User: The target is a carboxysome shell protein from Eubacteriales: MYSLGFIETMGYVPAFQVADTMAKAADVEIVKKVWVGAGLVTIVIKGEISAIHTALDAGAAAANQTGCLEACLAVAHPAKSLVRMIGIEE

The starting binder is a nanobody, numbered sequentially like the target: EVQLVESGGGLVQAGGSLRLSCAASGFTFSDGISGWYRQAPGKQRVVVASIFYSGRTDYPDSVKGRFTISRDNAKNTVYLQMNSLKPEDTAVYYCAKLDYDGSGEWHWGQGTQVTVSS

This is the structural model for those sequences.
């Protein structure tokens, strides 16, 4: 099945730039944006694991240049309960 | 436990070269972003080299052409080759790793001093 990628930035505008960069770099879909609090924003992408890693590399490169990169995570074949928790499937 | 151990720092004359090493335990360097950062006295820590999951590398203009990051996955080690060193390169150099498959957060080494004399 598909994999998920998570990237967390400090700042709302950097999150948009990262999301755009990731979507252009690989065959992934942006499926969620979560305002975490304290200025932190998490973008969730979905796709094949190789596409997730390619997208995260591109997004992390963009965010890291300005020091806005807080976290990055790839989850291969996410559990259905995780997928429901983040609200991308029923 | 995740650990990063830097080595290879020291005193070198301007124009000289040094090679820094960063050995990891508890995770694999190829599973995310690795990098070298430096902090000069009274300054903020800044990135000087990055190597990504894909093997892509990235450098700021201040060191581009002089510094090279590389990764040896068999040894789980990341290197920084520093050539044409200048007094401005004097700093504590830190290895850092962000694991896509681990905690998702940054891990830092203890740092190694590099001093470039004129």
């Amino acid at each position: 099945m598909y994999s998920l990628g998570f990237i967390e930035t400090m700042g709302y505008v950097p999150a948009f730039q990262v999301a755009d960069t990731m979507a252009k770099a690989a065959d992934v879909e942006i499926v969620k944006k979560v305002w975490v609090g304290a200025g932190l924003v998490t973008i969730v992408i979905k796709g094949e694991i190789s596409a997730i890693h390619t997208a995260l590399d591109a997004g992390a490169a963009a965010a890291n240049q300005t020091g806005c990169l807080e976290a990055c995570l790839a989850v291969a074949h996410p559990a259905k309960s995780l997928v429901r928790m983040i609200g991308i499937e029923e | 436990e995740v650990q990063l151990v830097e080595s290879g720092g020291g005193l070198v004359q301007a124009g000289g070269s040094l090679r820094l090493s960063c050995a990891a335990s508890g995770f694999t360097f190829s599973d995310g972003i690795s990098g070298w950062y430096r902090q000069a006295p009274g300054k903020q820590r800044v990135v000087v080299a990055s190597i990504f999951y894909s093997g892509r590398t990235d450098y700021p203009d201040s060191v581009k052409g002089r510094f090279t990051i590389s990764r040896d996955n068999a040894k789980n080690t990341v290197y920084l080759q520093m050539n044409s060193l200048k007094p401005e390169d004097t700093a504590v150099y830190y290895c850092a790793k962000l694991d896509y498959d681990g905690s998702g957060e940054w891990h830092w080494g203890q740092g190694t001093q590099v001093t470039v004399s004129s």

Reply: All structures and outcomes here are computed predictions, with no experimental check.

User: The first design combines I33W, F52Y and D101S. Binder F52 rests on target D57, A60 and A61, while I33 grazes target A60 and L69, and D101 grazes target H53 and A74. Is the target predicted to be bound less tightly?

Reply: Yes, less tightly, so the starting design stays. No reliable binding pose emerges. The bulky tryptophan may crowd the interface, but the three effects cannot be separated.

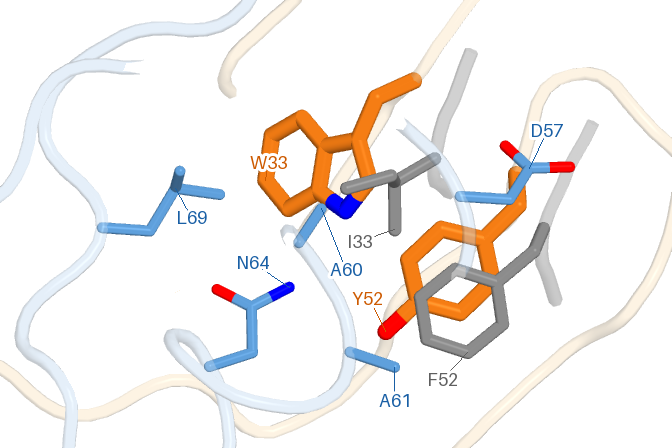
Binder F52Y and I33W near target D57, A60, A61, N64 and L69, with old side chains gray, new ones orange and target residues blue. Only one of the repeated predictions is pictured each time, with dashes for its possible hydrogen bonds; the text goes by what most predictions agree on, which may be fewer bonds.

User: Binder Y53 lies against target H53, its backbone and S54 hydrogen-bond to target D57, and G102 brushes target L73. With Y53L, S54N and G102Y, would you expect a stronger or weaker binder?

Reply: Weaker, by prediction, and its placement is uncertain. Asparagine may disturb serine's bonds, or tyrosine may restrict a loop that relies on glycine's flexibility.

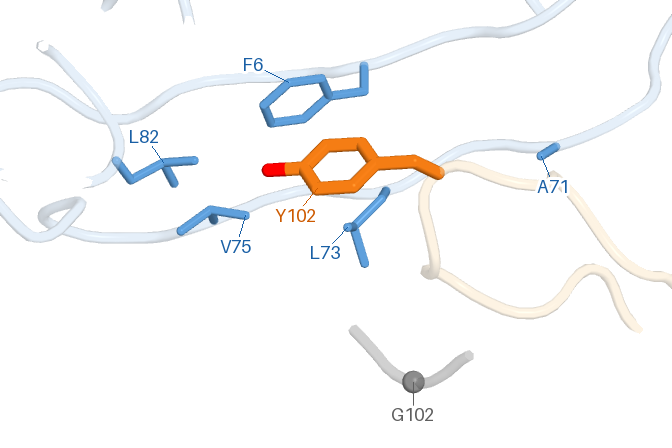
Binder G102Y, laid onto the earlier pose, near target A71, L73 and V75.

User: Binder E105, in CDR3, has no steady target contact. Would skipping E105R mean missing a better predicted binder?

Reply: Yes, predicted binding is far better, making this the best design so far. R105 forms a salt bridge with target E8 and leans on target A71. The charge reversal probably helps because arginine attracts an acidic side chain that glutamate would repel.

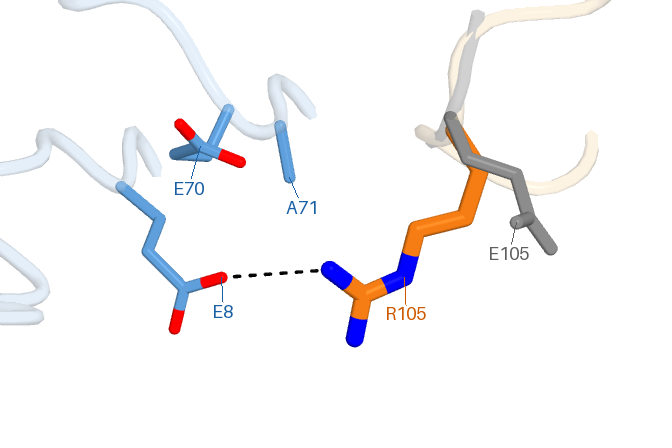
Binder E105R near target E8, E70 and A71.

User: Binder Y53 now hydrogen-bonds to target H53 as well as resting on it, and both Y53 and S54 bond to target D57. Are Y53G and S54Y tolerated without loss of predicted affinity?

Reply: No, much predicted affinity is lost, and no dependable pose remains. Glycine removes the ring against target H53, while tyrosine may be too large for serine's place beside D57.

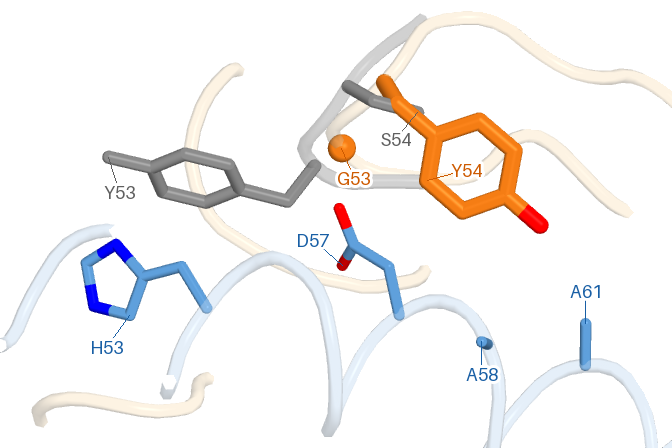
Binder Y53G and S54Y near target H53, D57, A58 and A61.

User: Binder Y53 and D101 both hydrogen-bond to target H53, while W106 covers target L69 and bonds to its backbone. How would predicted binding shift with Y53R, D101Y and W106V?

Reply: It is expected to weaken greatly. With no trustworthy pose, the cause is unclear. One candidate is valine, which offers neither tryptophan's broad surface nor its side-chain hydrogen bond.

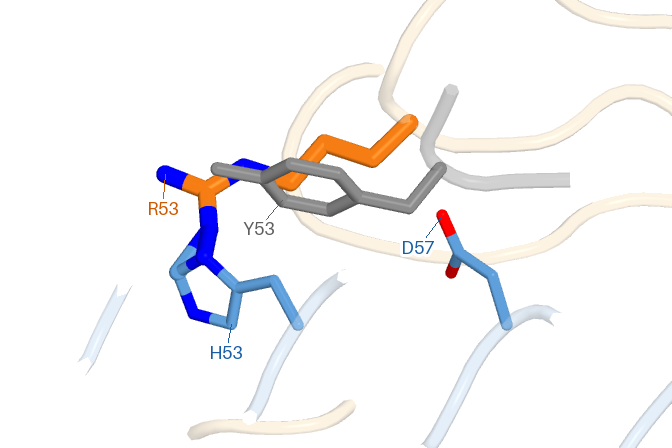
Binder Y53R near target H53 and D57.

User: Binder F52 sits on target D57, A60 and A61, D58 skims target A61 and Q65, and R105 pairs with target E8. Do F52M, D58Q and R105Y weaken or strengthen the modelled grip?

Reply: They weaken the modelled grip. M52 and Q58 both touch target A61, Y105 touches target A71, and binder W106 gains contact with target N64. These probably fail to compensate for the lost salt bridge and the reduced packing at position 52.

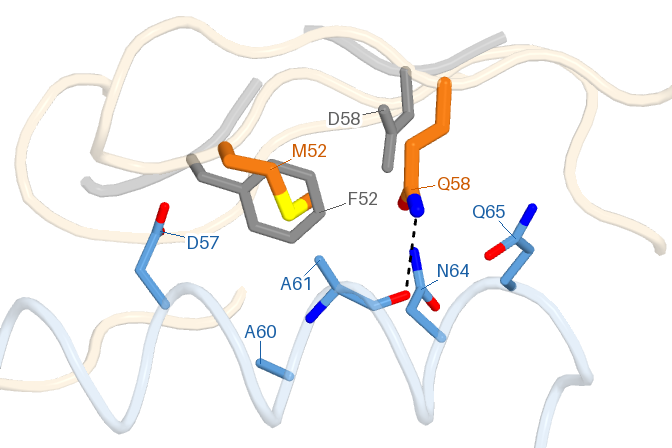
Binder F52M and D58Q near target D57, A60, A61, N64 and Q65.

User: Binder F52 covers target D57, A60 and A61, Y53 engages target H53 and D57, and L98 meets target L69, A71 and C72. Is binding predicted to be less tight after F52Y, Y53R and L98I?

Reply: No, it is predicted to be tighter, and all three join E105R in the best design so far. Y52 keeps both alanine contacts and hydrogen-bonds to target N64, R53 preserves tyrosine's contacts, and I98 rests on target L69 and C72. The added hydroxyl or isoleucine's shape may help, though no replacement is isolated.

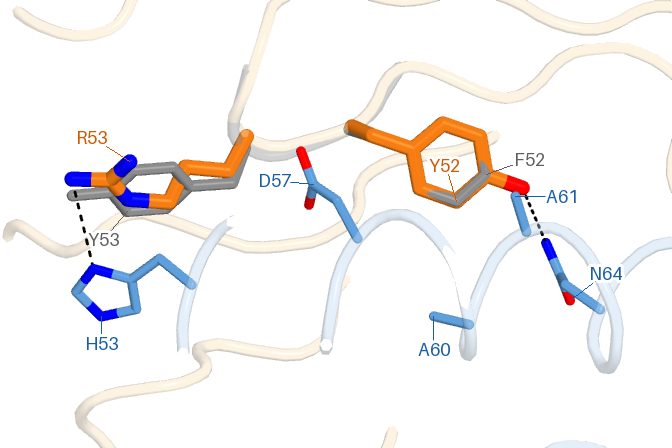
Binder F52Y and Y53R near target H53, D57, A60, A61 and N64.

User: With binder I98 against target L69 and C72, would I98V give a stronger or weaker predicted binder?

Reply: Much weaker, in the prediction. V98 loses target L69 and only grazes C72. Valine is one carbon smaller and apparently cannot reach across this hydrophobic patch.

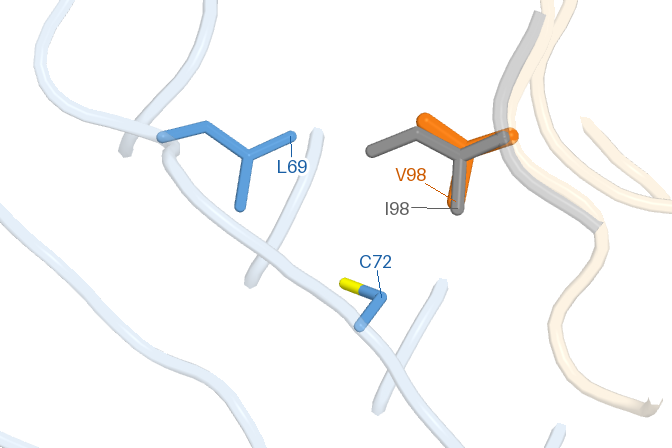
Binder I98V near target L69 and C72.

User: Binder Y100 nestles among target H53, L56, D57 and C72, hydrogen-bonds to D57, and pairs its backbone with target A74. Would leaving out Y100L mean overlooking a better predicted binder?

Reply: No, predicted binding falls sharply, with no settled pose. Leucine lacks both ring and hydroxyl, which probably let tyrosine span the target's helix and strand.

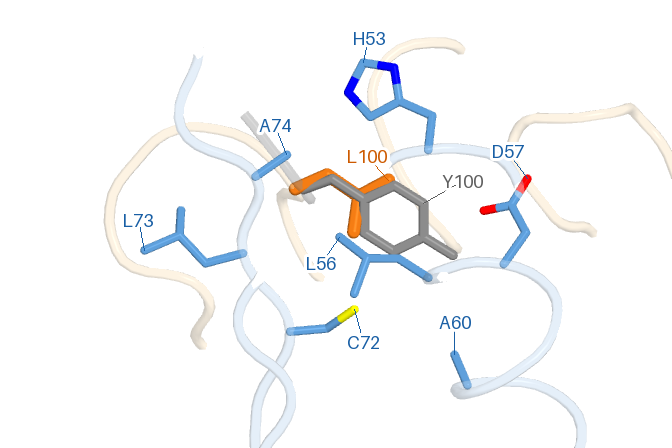
Binder Y100L near target H53, L56, D57, C72 and A74.

User: Binder R53 and D101 each hydrogen-bond to target H53, and R53 also lies against it. Does predicted affinity survive R53Y with D101Y?

Reply: Yes, predicted affinity even improves, and this becomes the best design so far. Y101 keeps the bond to target H53 and adds packing on H53 and A74. Y53 retains its position's packing and backbone bond but not the bond to H53, and binder Y100 loses packing on target H53 and D57. The new ring at 101 plausibly outweighs these losses, although both replacements may contribute.

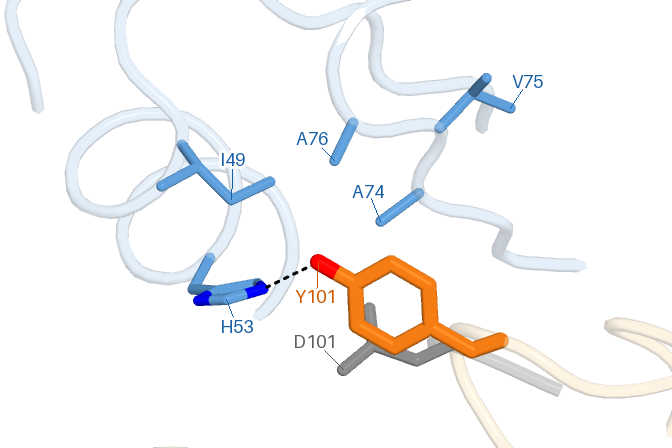
Binder D101Y near target I49, H53, A74, V75 and A76.

User: Binder Y53 contacts target H53 and D57, and W106 holds target L69 through packing and a hydrogen bond. How would predicted binding respond to Y53L and W106A?

Reply: It is predicted to weaken greatly. L53 keeps tyrosine's contacts, whereas A106 has no lasting contact with the target. Losing the tryptophan is therefore the likelier cause.

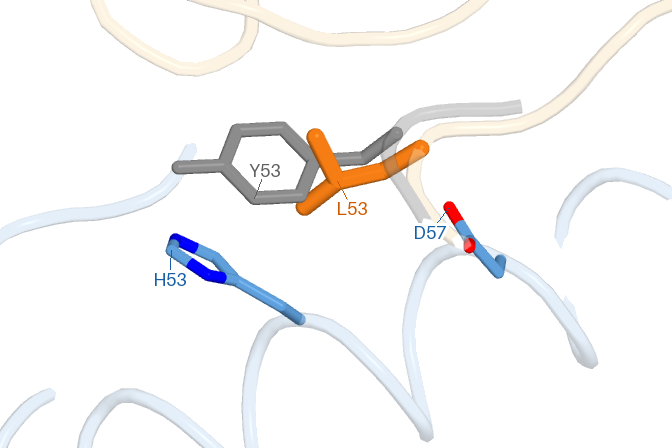
Binder Y53L near target H53 and D57.

User: Binder I33 lightly touches target A60, L69 and C72, Y53 meets target H53 and D57, and S103 brushes target L73. Do I33E, Y53R and S103D loosen or tighten the modelled grip?

Reply: The modelled grip loosens greatly, leaving no reliable pose. Since R53 appears in an earlier improved design, suspicion falls on the new acids, particularly E33 beside a nonpolar patch.

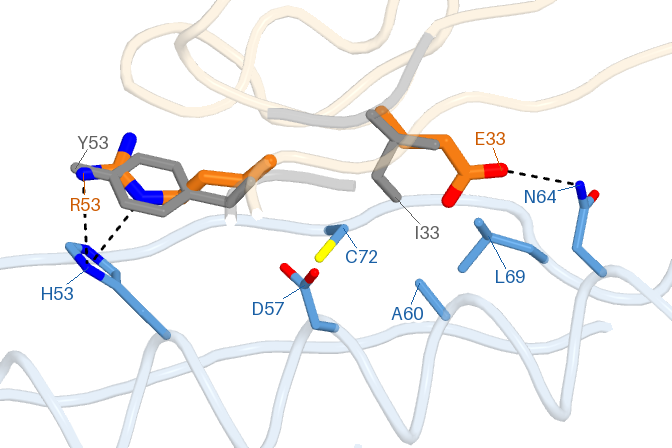
Binder I33E and Y53R near target H53, D57, A60, L69 and C72.

User: Binder Y52 now lies across target D57, A60 and A61. Is the target expected to be held less tightly after Y52N?

Reply: Yes, far less tightly by prediction, and the binder's placement is uncertain. Small, polar asparagine probably cannot cover the alanine face of this helix as a ring does.

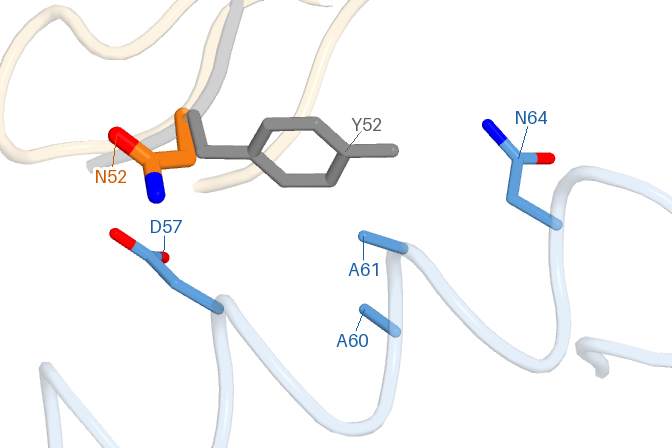
Binder Y52N, laid onto the earlier pose, near target D57, A60, A61 and N64.

User: Binder Y101 rests on target H53 and A74 and hydrogen-bonds to H53. Would you predict a stronger or weaker binder with Y101F?

Reply: The prediction is weaker. F101 keeps the packing but loses the hydrogen bond, and binder Y100 loses its bond to the backbone of target D57. This suggests that the hydroxyl matters alongside the ring.

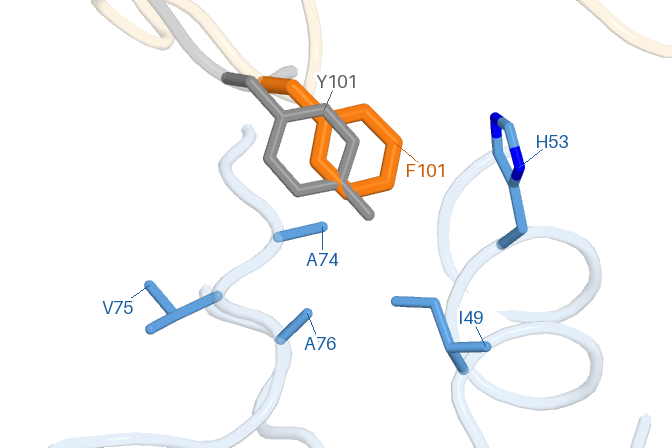
Binder Y101F near target I49, H53 and A74.

User: Y101R replaces that same tyrosine on target H53 and A74. Would dropping this design mean missing a better predicted binder?

Reply: No, predicted binding declines. R101 only skims target L73 and A74 and no longer engages H53. A flexible, charged chain seems a poor substitute for the ring here.

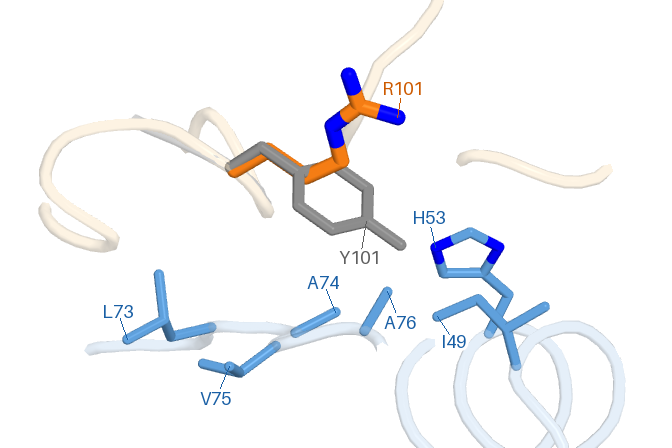
Binder Y101R near target H53, L73 and A74.

User: Binder Y52 covers target D57, A60 and A61, S54 bonds to target D57, and I98 meets target L69 and C72. Are Y52H, S54M and I98V tolerated without loss of predicted affinity?

Reply: No, predicted affinity drops steeply, and no convincing pose emerges. I98V is very costly alone and may suffice, though a smaller ring at 52 and the loss of serine's hydroxyl could add to it.

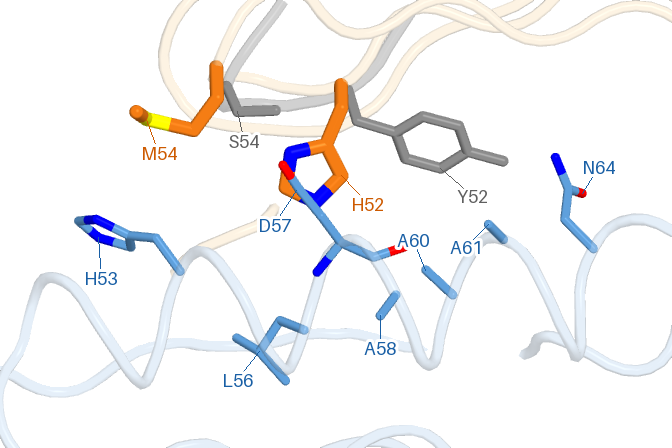
Binder Y52H and S54M, laid onto the earlier pose, near target H53, D57, A60, A61 and N64.

User: Which design is best overall, and what does this target want from a binder?

Reply: The best carries F52Y, L98I, D101Y and E105R, has a confidently modelled interface, and is predicted to bind far better than the start: EVQLVESGGGLVQAGGSLRLSCAASGFTFSDGISGWYRQAPGKQRVVVASIYYSGRTDYPDSVKGRFTISRDNAKNTVYLQMNSLKPEDTAVYYCAKIDYYGSGRWHWGQGTQVTVSS

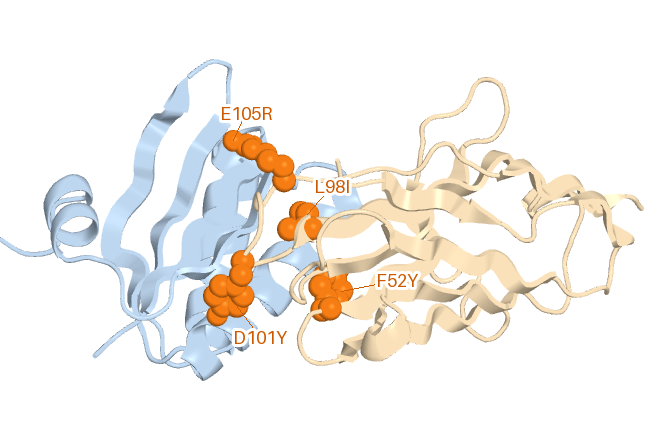
The whole final complex, with the target pale blue, the binder pale orange and side chains that differ from the start as orange spheres.

Along the target's helix, the predictions favor rings supported by hydrogen bonds. Binder Y52 covers target A60 and A61, Y100 links target L56 and D57 to the strand at C72, and Y101 offers both ring and hydroxyl to target H53. Small, polar binder S54 bonds to target D57, while binder Y37 and S50 bond to target N64. Binder position 53 appears more flexible, since tyrosine, arginine and leucine can all rest on target H53.

Around the target's strands, the predictions favor binder isoleucine at 98 and probably tryptophan at 106 against target L69, with arginine at 105 facing target E8. The backbones of binder Y100 and G104 pair with target A74 and C72.

The predictions argue against valine at binder position 98, giving up the rings at 52, 100 or 101, and removing the hydroxyl at 101. Less directly, combined replacements warn against larger residues at 54, small ones at 106, and bulky or acidic ones at 33.